The target was the phosphocarrier protein HPr.

Target sequence: MASKTITMTNPTGLHTRPGGVFVAKAKEFESKVEVENEGKKVNGKSLLKLLSIGIKNGSEVTVHAEGPDADQAVEVLGELLATIRD

Starting minibinder sequence: SREIGRRMKRLFLRIMRHARRNLAEPDPFVDFAIEDVESISLEEFLRRSPVLAEILREVGATEEFKDPGDRERFLRLASRFFRLKAEYDRLNQ

Predicted complex (target, then binder):
């Protein structure tokens, strides 16, 4: 089990297209991926659920991963969230 | 109003499958949306319907279709979805 917490800096948060970019990258990892915002933890490989947890500019978001590539998953996906822009 | 909900789910999938077939370039975003909706209950679909409406708007705003007619059909079907959702919301307020 690995995790990494980042601050979302995209002014528009994690909306439809950035959400799709995240999901596409998350699906490349074998590990189970979850994304947590404000105590709500959802499947990070599900576009619909990811968009539903209200990630906005300034959100403290945690990526969780469990599996053979979990350490790489949280590092890559965390960096993606921290740097993603429209 | 449950019948309206079932019509909304069928219509959403019809719209997105039309997009998947007729986009100028394949787009995983469309595939992800279809996969998610096919895997959830009607109740979950209806709970998430505001997000699903935003997905339709995003596809309509950003995607290029093979033909103008395919885009026009997408927009017509999406408009039907929005009207159906508005009716559902009014009946369940």
């Amino acid at each position: 089990m690995a995790s990494k917490t980042i601050t979302m800096t995209n002014p528009t948060g994690l909306h439809t297209r950035p959400g799709g970019v995240f999901v596409a990258k998350a699906k490349e990892f074998e590990s189970k991926v979850e994304v947590e915002n404000e105590g709500k933890k959802v499947n990070g490989k599900s576009l619909l659920k990811l968009l539903s947890i209200g990630i906005k500019n300034g959100s403290e978001v945690t990526v969780h991963a469990e599996g053979p590539d979990a350490d790489q998953a949280v590092e890559v996906l965390g960096e993606l969230l921290a740097t993603i822009r429209d | 109003s449950r019948e309206i909900g079932r019509r909304m789910k069928r219509l959403f999938l019809r719209i997105m499958r039309h997009a998947r077939r007729n986009l100028a370039e394949p787009d995983p975003f469309v595939d992800f949306a279809i996969e998610d909706v096919e895997s959830i209950s009607l109740e979950e679909f209806l709970r998430r319907s505001p997000v699903l409406a935003e997905i339709l708007r995003e596809v309509g705003a950003t995607e290029e279709f093979k033909d103008p007619g395919d885009r026009e059909r997408f927009l017509r079907l999406a408009s039907r979805f929005f009207r159906l959702k508005a009716e559902y919301d009014r009946l369940n307020q």

All structures and effects on binding described here were inferred by computation, and none was measured.

The first mutant carried E58K, and its predicted binding was far weaker than that of the starting design, which remained the template for further mutation. Glu58, in binder helix 3, had hydrogen-bonded to target Thr16 and formed a salt bridge with Arg17. With lysine, no reliable complex was obtained, plausibly because a positive charge now faced the arginine.

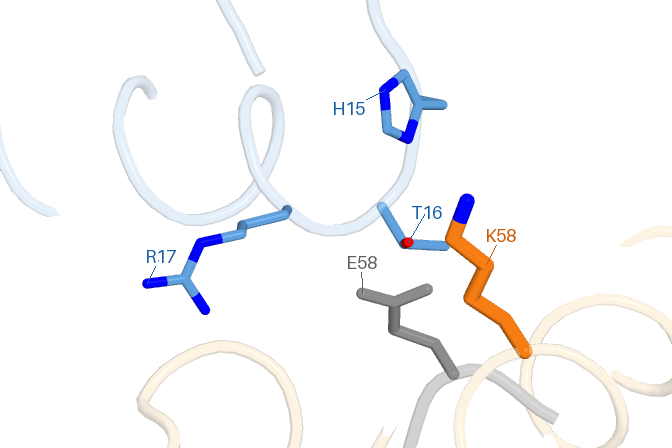
E58K beside target His15, Thr16 and Arg17, with the old side chain in gray, the new one in orange and target residues in blue. Here and below, any dashes link polar atoms that lie close in one sampled model; the text follows the consensus of the predictions, so the two can differ.

With L52A, also in helix 3, the modelled interface improved greatly, and this mutant became the template. The leucine had rested against target Leu48. Alanine made no lasting contact, but binder Val37 and Ile55 now reached Leu48, suggesting that the smaller side chain let its neighbours close around that residue.

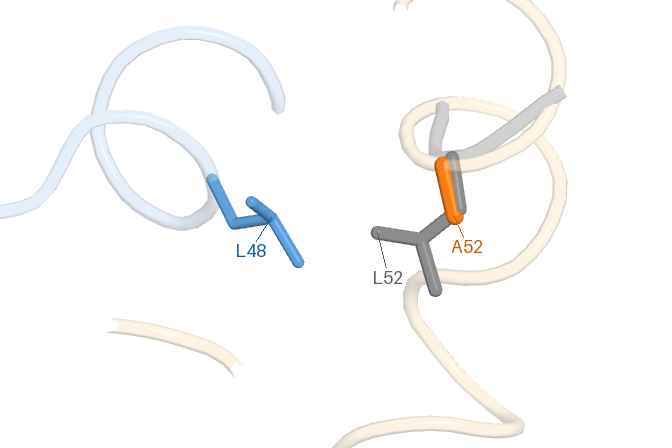
L52A beside target Leu48.

V51L made predicted binding much weaker and was discarded. In helix 3, binder Val51 had touched target Leu48, Leu51 and Ser52, whereas leucine reached only the latter two. Binder Val37 and Ile55 also lost their packing against the target leucines, so the longer side chain may have held the surfaces apart.

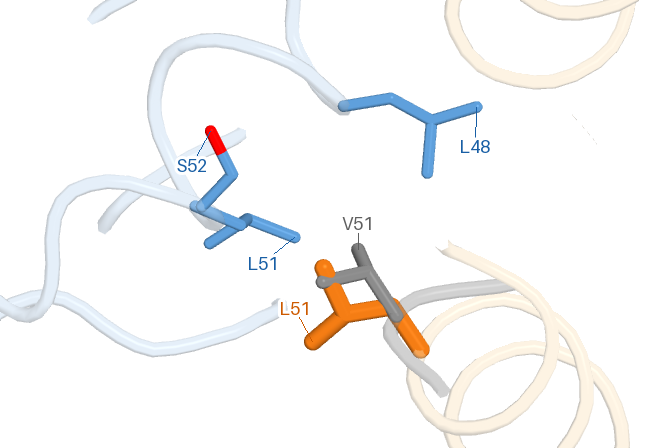
V51L with target Leu48, Leu51 and Ser52.

The double mutant V51A/E58L was expected to be a far weaker binder than the template. It could not be placed on HPr with confidence. Alanine offered less surface to the target leucines, and leucine could not reproduce the polar bonds of binder Glu58, but the two effects could not be separated.

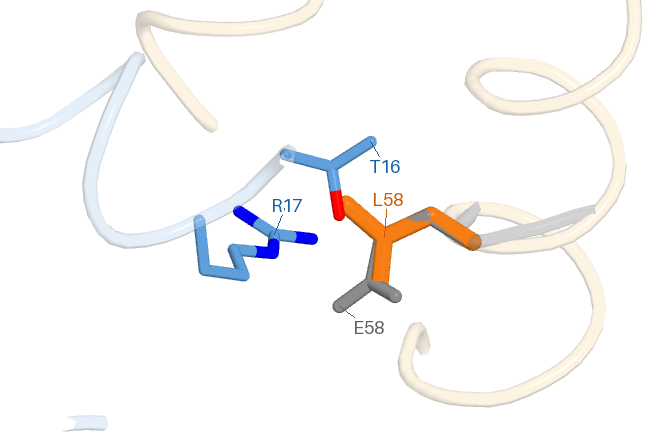
E58L, superimposed on the template pose, with target Thr16 and Arg17.

For V51R/E63Y, the modelled interface deteriorated sharply, and neither mutation was kept. The pair put a charge into the nonpolar contact of binder Val51 and removed the salt bridge from loop residue Glu63 to target Arg17. Burying arginine was probably costly, although the binding geometry was too uncertain to confirm this.

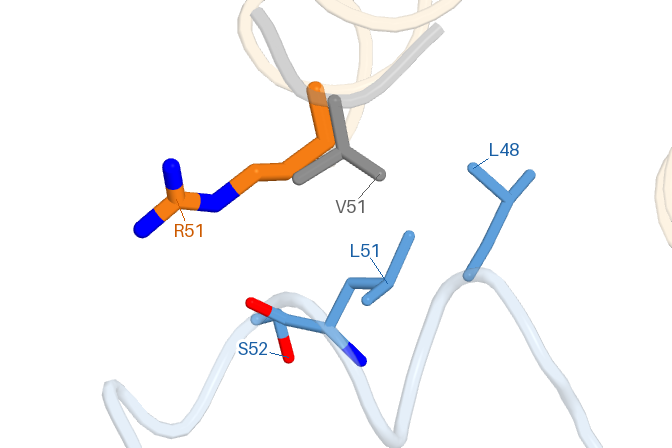
V51R near target Leu48, Leu51 and Ser52.

Predicted binding was far weaker with A33E/I40R, which left the template unchanged. Binder Ala33, in helix 2, had grazed target Leu47 and Leu48, while loop residue Ile40 had brushed target Leu48 and Lys49. The mutant had no well-defined bound arrangement. Either glutamate beside the leucines or arginine beside the lysine could have been responsible.

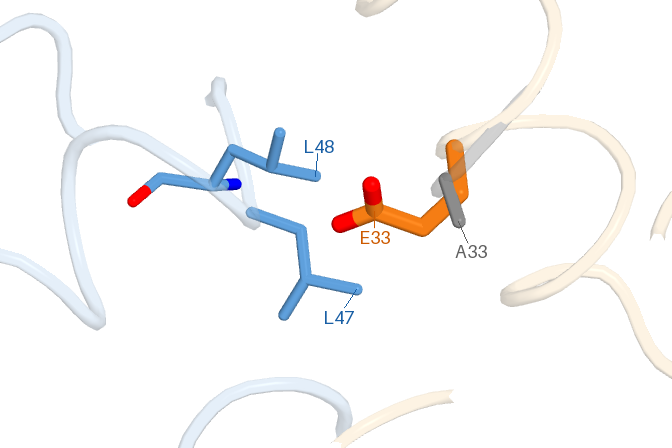
A33E, overlaid on the template pose, with target Leu47 and Leu48.

R48Y/E63Y gave much stronger predicted binding and was adopted as the template. In helix 3, binder Tyr48 kept the arginine's contacts with target Lys49 and Ser52, though not Leu48, and removed a positive charge near the lysine. Binder Tyr63 traded the salt bridge for packing on target Arg17 and a hydrogen bond to Thr16. Elsewhere, binder Phe32 gained contact with Gly20, while Phe29 and Glu58 stopped packing against Arg17. Neither tyrosine could be credited alone.

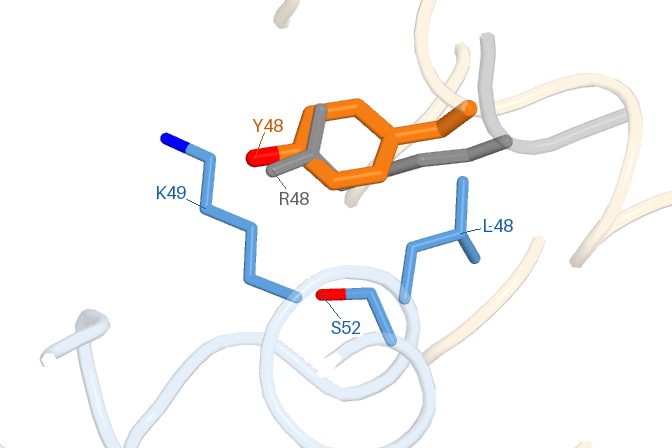
R48Y alongside target Leu48, Lys49 and Ser52.

When V51R/Y63K was introduced, the modelled interface deteriorated severely, and the pair was dropped. Binder Arg51 touched target Leu51 and Ser52 but missed Leu48, and Lys63 kept neither of the tyrosine's contacts. Target Arg17 lost its salt bridge to binder Asp27 while gaining one to Glu58. Both new positive charges appeared poorly suited to their surroundings.

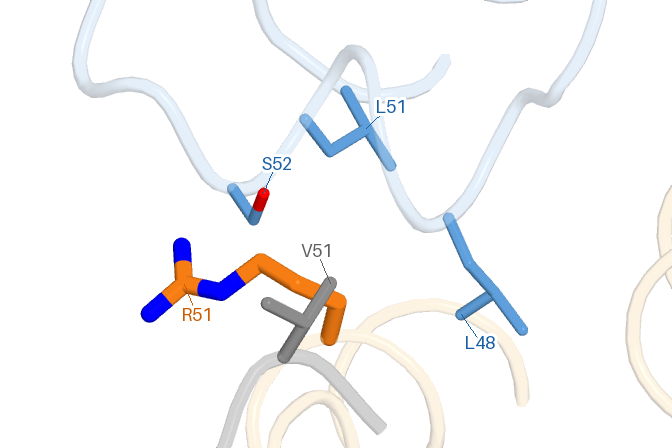
V51R against target Leu48, Leu51 and Ser52.

The Y63F mutant was expected to be a much weaker binder, so tyrosine stayed. Phenylalanine still lay against target Arg17 but could not hydrogen-bond to Thr16. Because the side chains differ only by a hydroxyl, that group seemed important in this template, through the bond or through its polarity.

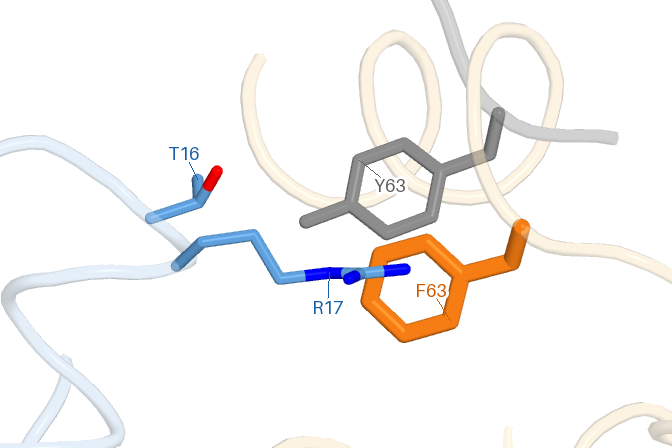
Y63F next to target Thr16 and Arg17.

Y48Q weakened predicted binding greatly and was not retained. The binder tyrosine had covered target Lys49 and Ser52, which glutamine scarcely reached. The neutral amide apparently supplied nothing in place of the ring's packing, and renewed contact between binder Ile55 and target Leu48 did not compensate.

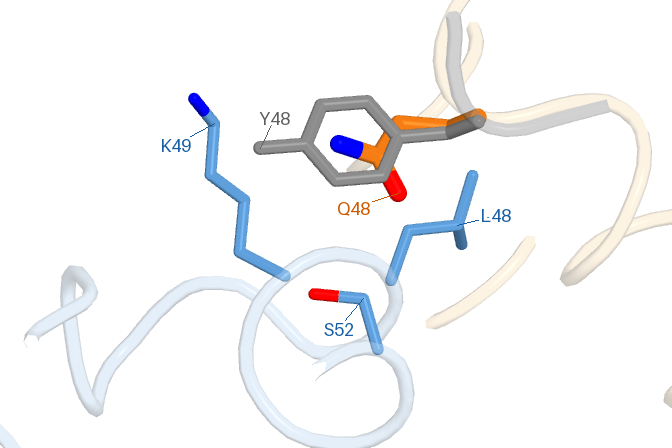
Y48Q with target Leu48, Lys49 and Ser52.

With F29A/I40F the modelled interface improved, and both mutations entered the template. In helix 2, binder Ala29 kept the contact with target Thr16 but gave up Leu47. Binder Phe40 packed against target Leu48 and Lys49, where isoleucine had made no steady contact. Binder Tyr48 and Ile55 also engaged Leu48 as Val37 withdrew. At target Thr16, the hydrogen bond from Tyr63 disappeared, while Glu58 gained one to the backbone. Fuller enclosure of Leu48 may explain the gain, although the mutations were not tested separately.

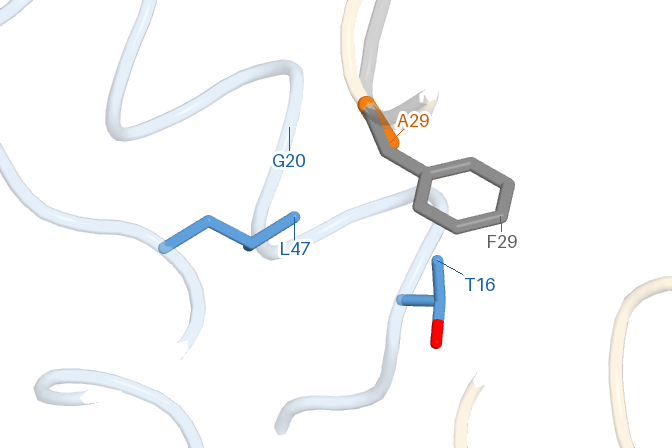
F29A among target Thr16, Gly20 and Leu47.

F32N/P50S left predicted binding about the same, and the template was kept. Phe32, in binder helix 2, had spanned target Gly20, Val23, Ala24, Lys27 and Leu47. Asparagine retained Val23 and Leu47 and hydrogen-bonded to the backbone of Gly20, a residue that binder Pro28 now touched, perhaps offsetting the lost packing. Binder position 50 made no persistent contact as either proline or serine.

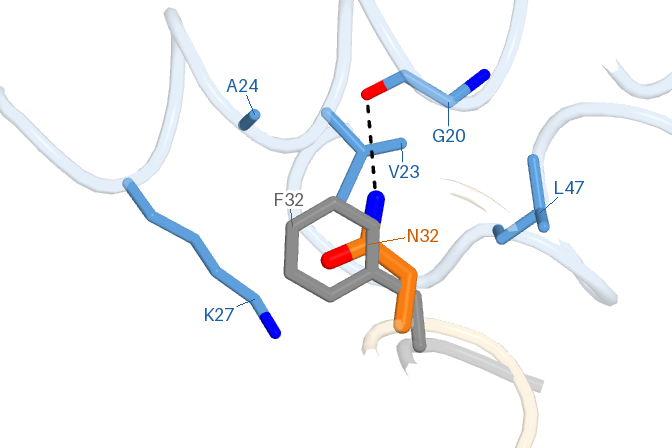
F32N facing target Gly20, Val23, Ala24, Lys27 and Leu47.

Y48D was expected to bind about as well as the template and did not replace it. Aspartate exchanged the ring's packing for a salt bridge to target Lys49, which lost its bridge to binder Glu44 and lay near the like charge of binder Arg47. Unlike glutamine in the previous template, aspartate offered a charge pair, which may have balanced these losses.

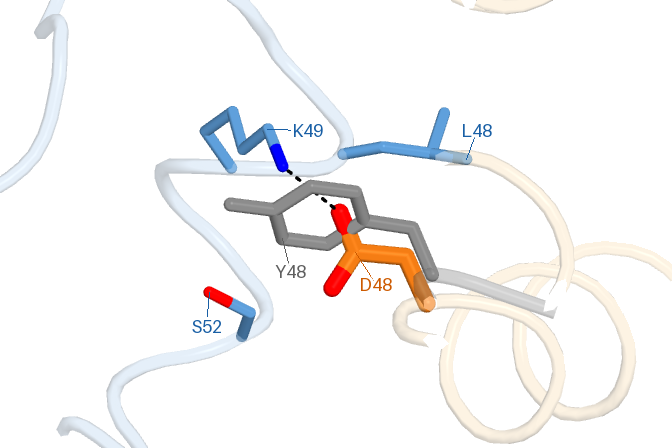
Y48D beside target Leu48, Lys49 and Ser52.

The modelled interface neither improved nor deteriorated appreciably with P28I/F32L, which was not carried forward. In binder helix 2, Ile28 reached target Gly20, where proline had made no stable contact, and Leu32 touched the same residues as phenylalanine. An aromatic ring thus appeared dispensable at position 32.

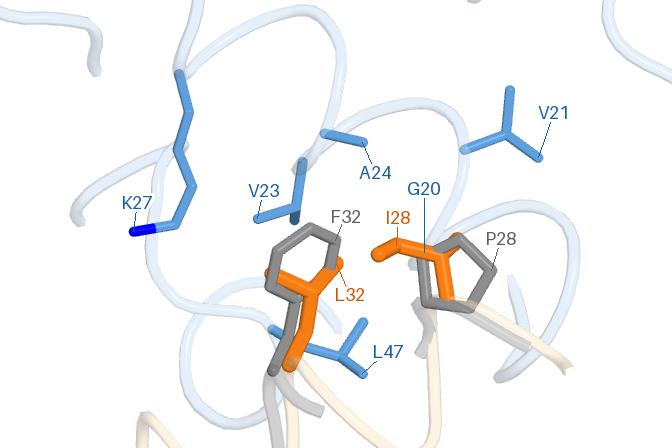
P28I/F32L with target Gly20, Val21, Val23, Ala24, Lys27 and Leu47.

A33R/D36L produced far weaker predicted binding and was rejected. Asp36, in binder helix 2, had hydrogen-bonded to target Ser46 and to the backbone of Leu47 and Leu48. No dependable complex emerged for the mutant. A leucine side chain could not supply those bonds, but arginine at position 33 might also have crowded the target leucines.

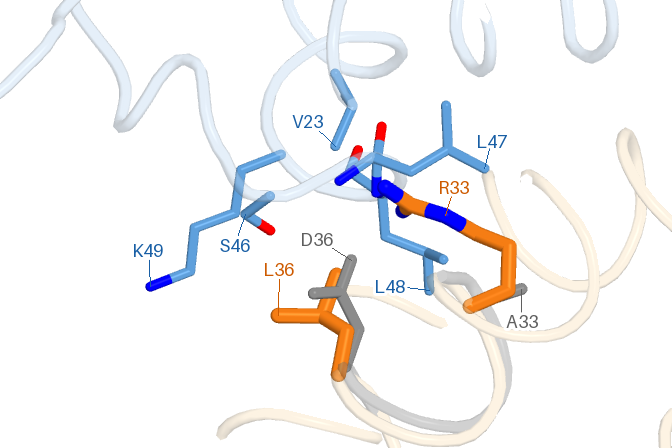
A33R/D36L, superimposed on the template pose, near target Ser46, Leu47 and Leu48.

After F32V, predicted binding was essentially unchanged, and phenylalanine remained in the template. Valine lost target Gly20 but preserved the other contacts, while binder Val37 reached target Leu48 and Glu58 reached His15. This single mutation supported the view that the site tolerated smaller side chains.

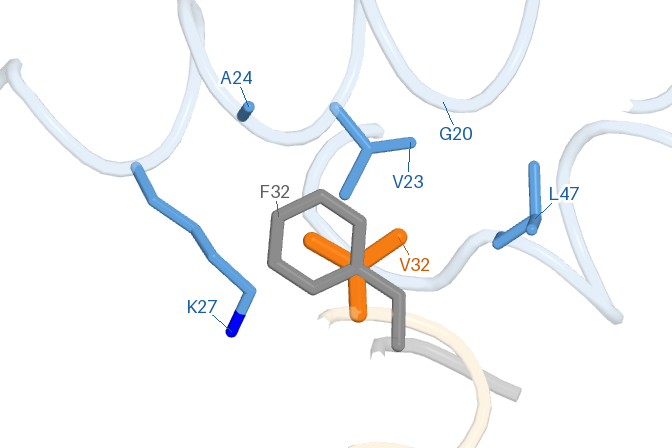
F32V opposite target Gly20, Val23, Ala24, Lys27 and Leu47.

D36V caused the modelled interface to deteriorate greatly and was set aside. The binder no longer had a convincing position on HPr. With Ala33 untouched, replacing the aspartate was itself sufficient, probably because valine could not accept hydrogen bonds from target Ser46 and the adjoining backbone.

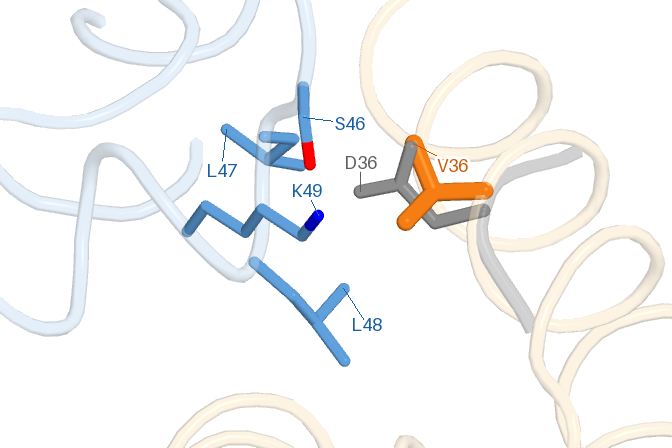
D36V, overlaid on the template pose, with target Ser46, Leu47, Leu48 and Lys49.

The D36I mutant was expected to be a far weaker binder, and the template stood. Isoleucine still packed against target Ser46 and Leu48 but formed none of the aspartate's hydrogen bonds, while Leu48 gained contact with binder Val37 and lost Tyr48. Nonpolar contact evidently could not substitute for the carboxylate.

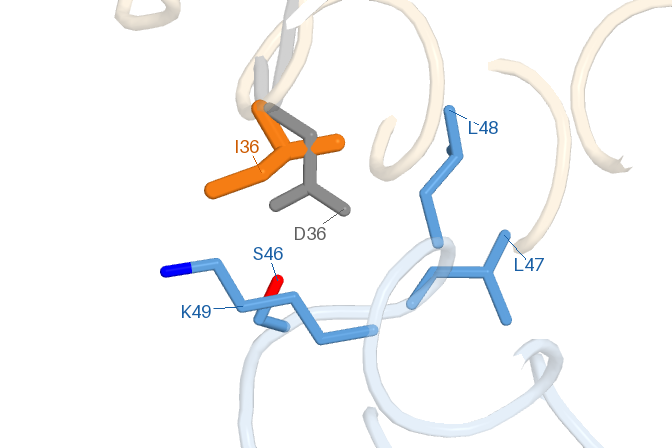
D36I against target Ser46, Leu47, Leu48 and Lys49.

The best design overall was therefore F29A/I40F/R48Y/L52A/E63Y, with a confidently modelled interface and far stronger predicted binding than the starting design.

Final sequence: SREIGRRMKRLFLRIMRHARRNLAEPDPAVDFAIEDVESFSLEEFLRYSPVAAEILREVGATYEFKDPGDRERFLRLASRFFRLKAEYDRLNQ

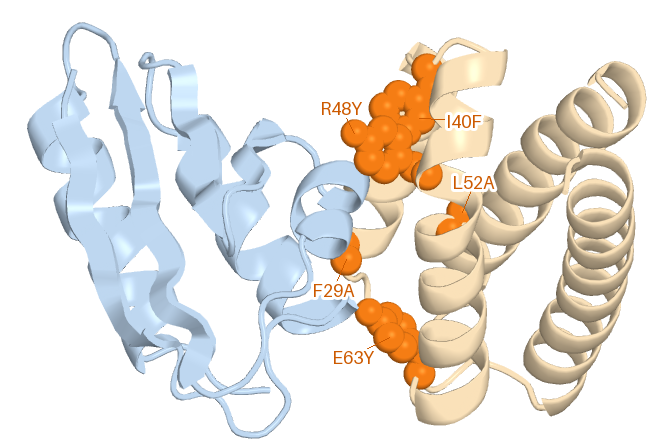
The final complex, with HPr in pale blue, the binder in pale orange and side chains that differ from the start as orange spheres.

Taken together, the predictions favored a binder that surrounded target Leu48 and Leu51 with well-fitted nonpolar side chains and anchored them with polar bonds on either side. On the binder, this meant aspartate at position 36 for target Ser46 and the neighbouring backbone, and glutamate at 58 for His15 and Thr16. Between these anchors, the preferred arrangement was a compact Val51 and a small Ala52, accompanied by Ile55 and by Phe40, which was tested only with Ala29. Position 48 was best served by tyrosine packing on target Lys49 or aspartate pairing with it, and position 63 by tyrosine against target Arg17. Binder Asp27, Glu35 and Glu44 formed salt bridges with target Arg17, Lys27 and Lys49, respectively, but were never varied, while position 32 accepted several side chains. The predictions disfavored nonpolar replacements for Asp36, larger residues at 51, glutamine at 48, phenylalanine at 63 and added positive charge near target Arg17.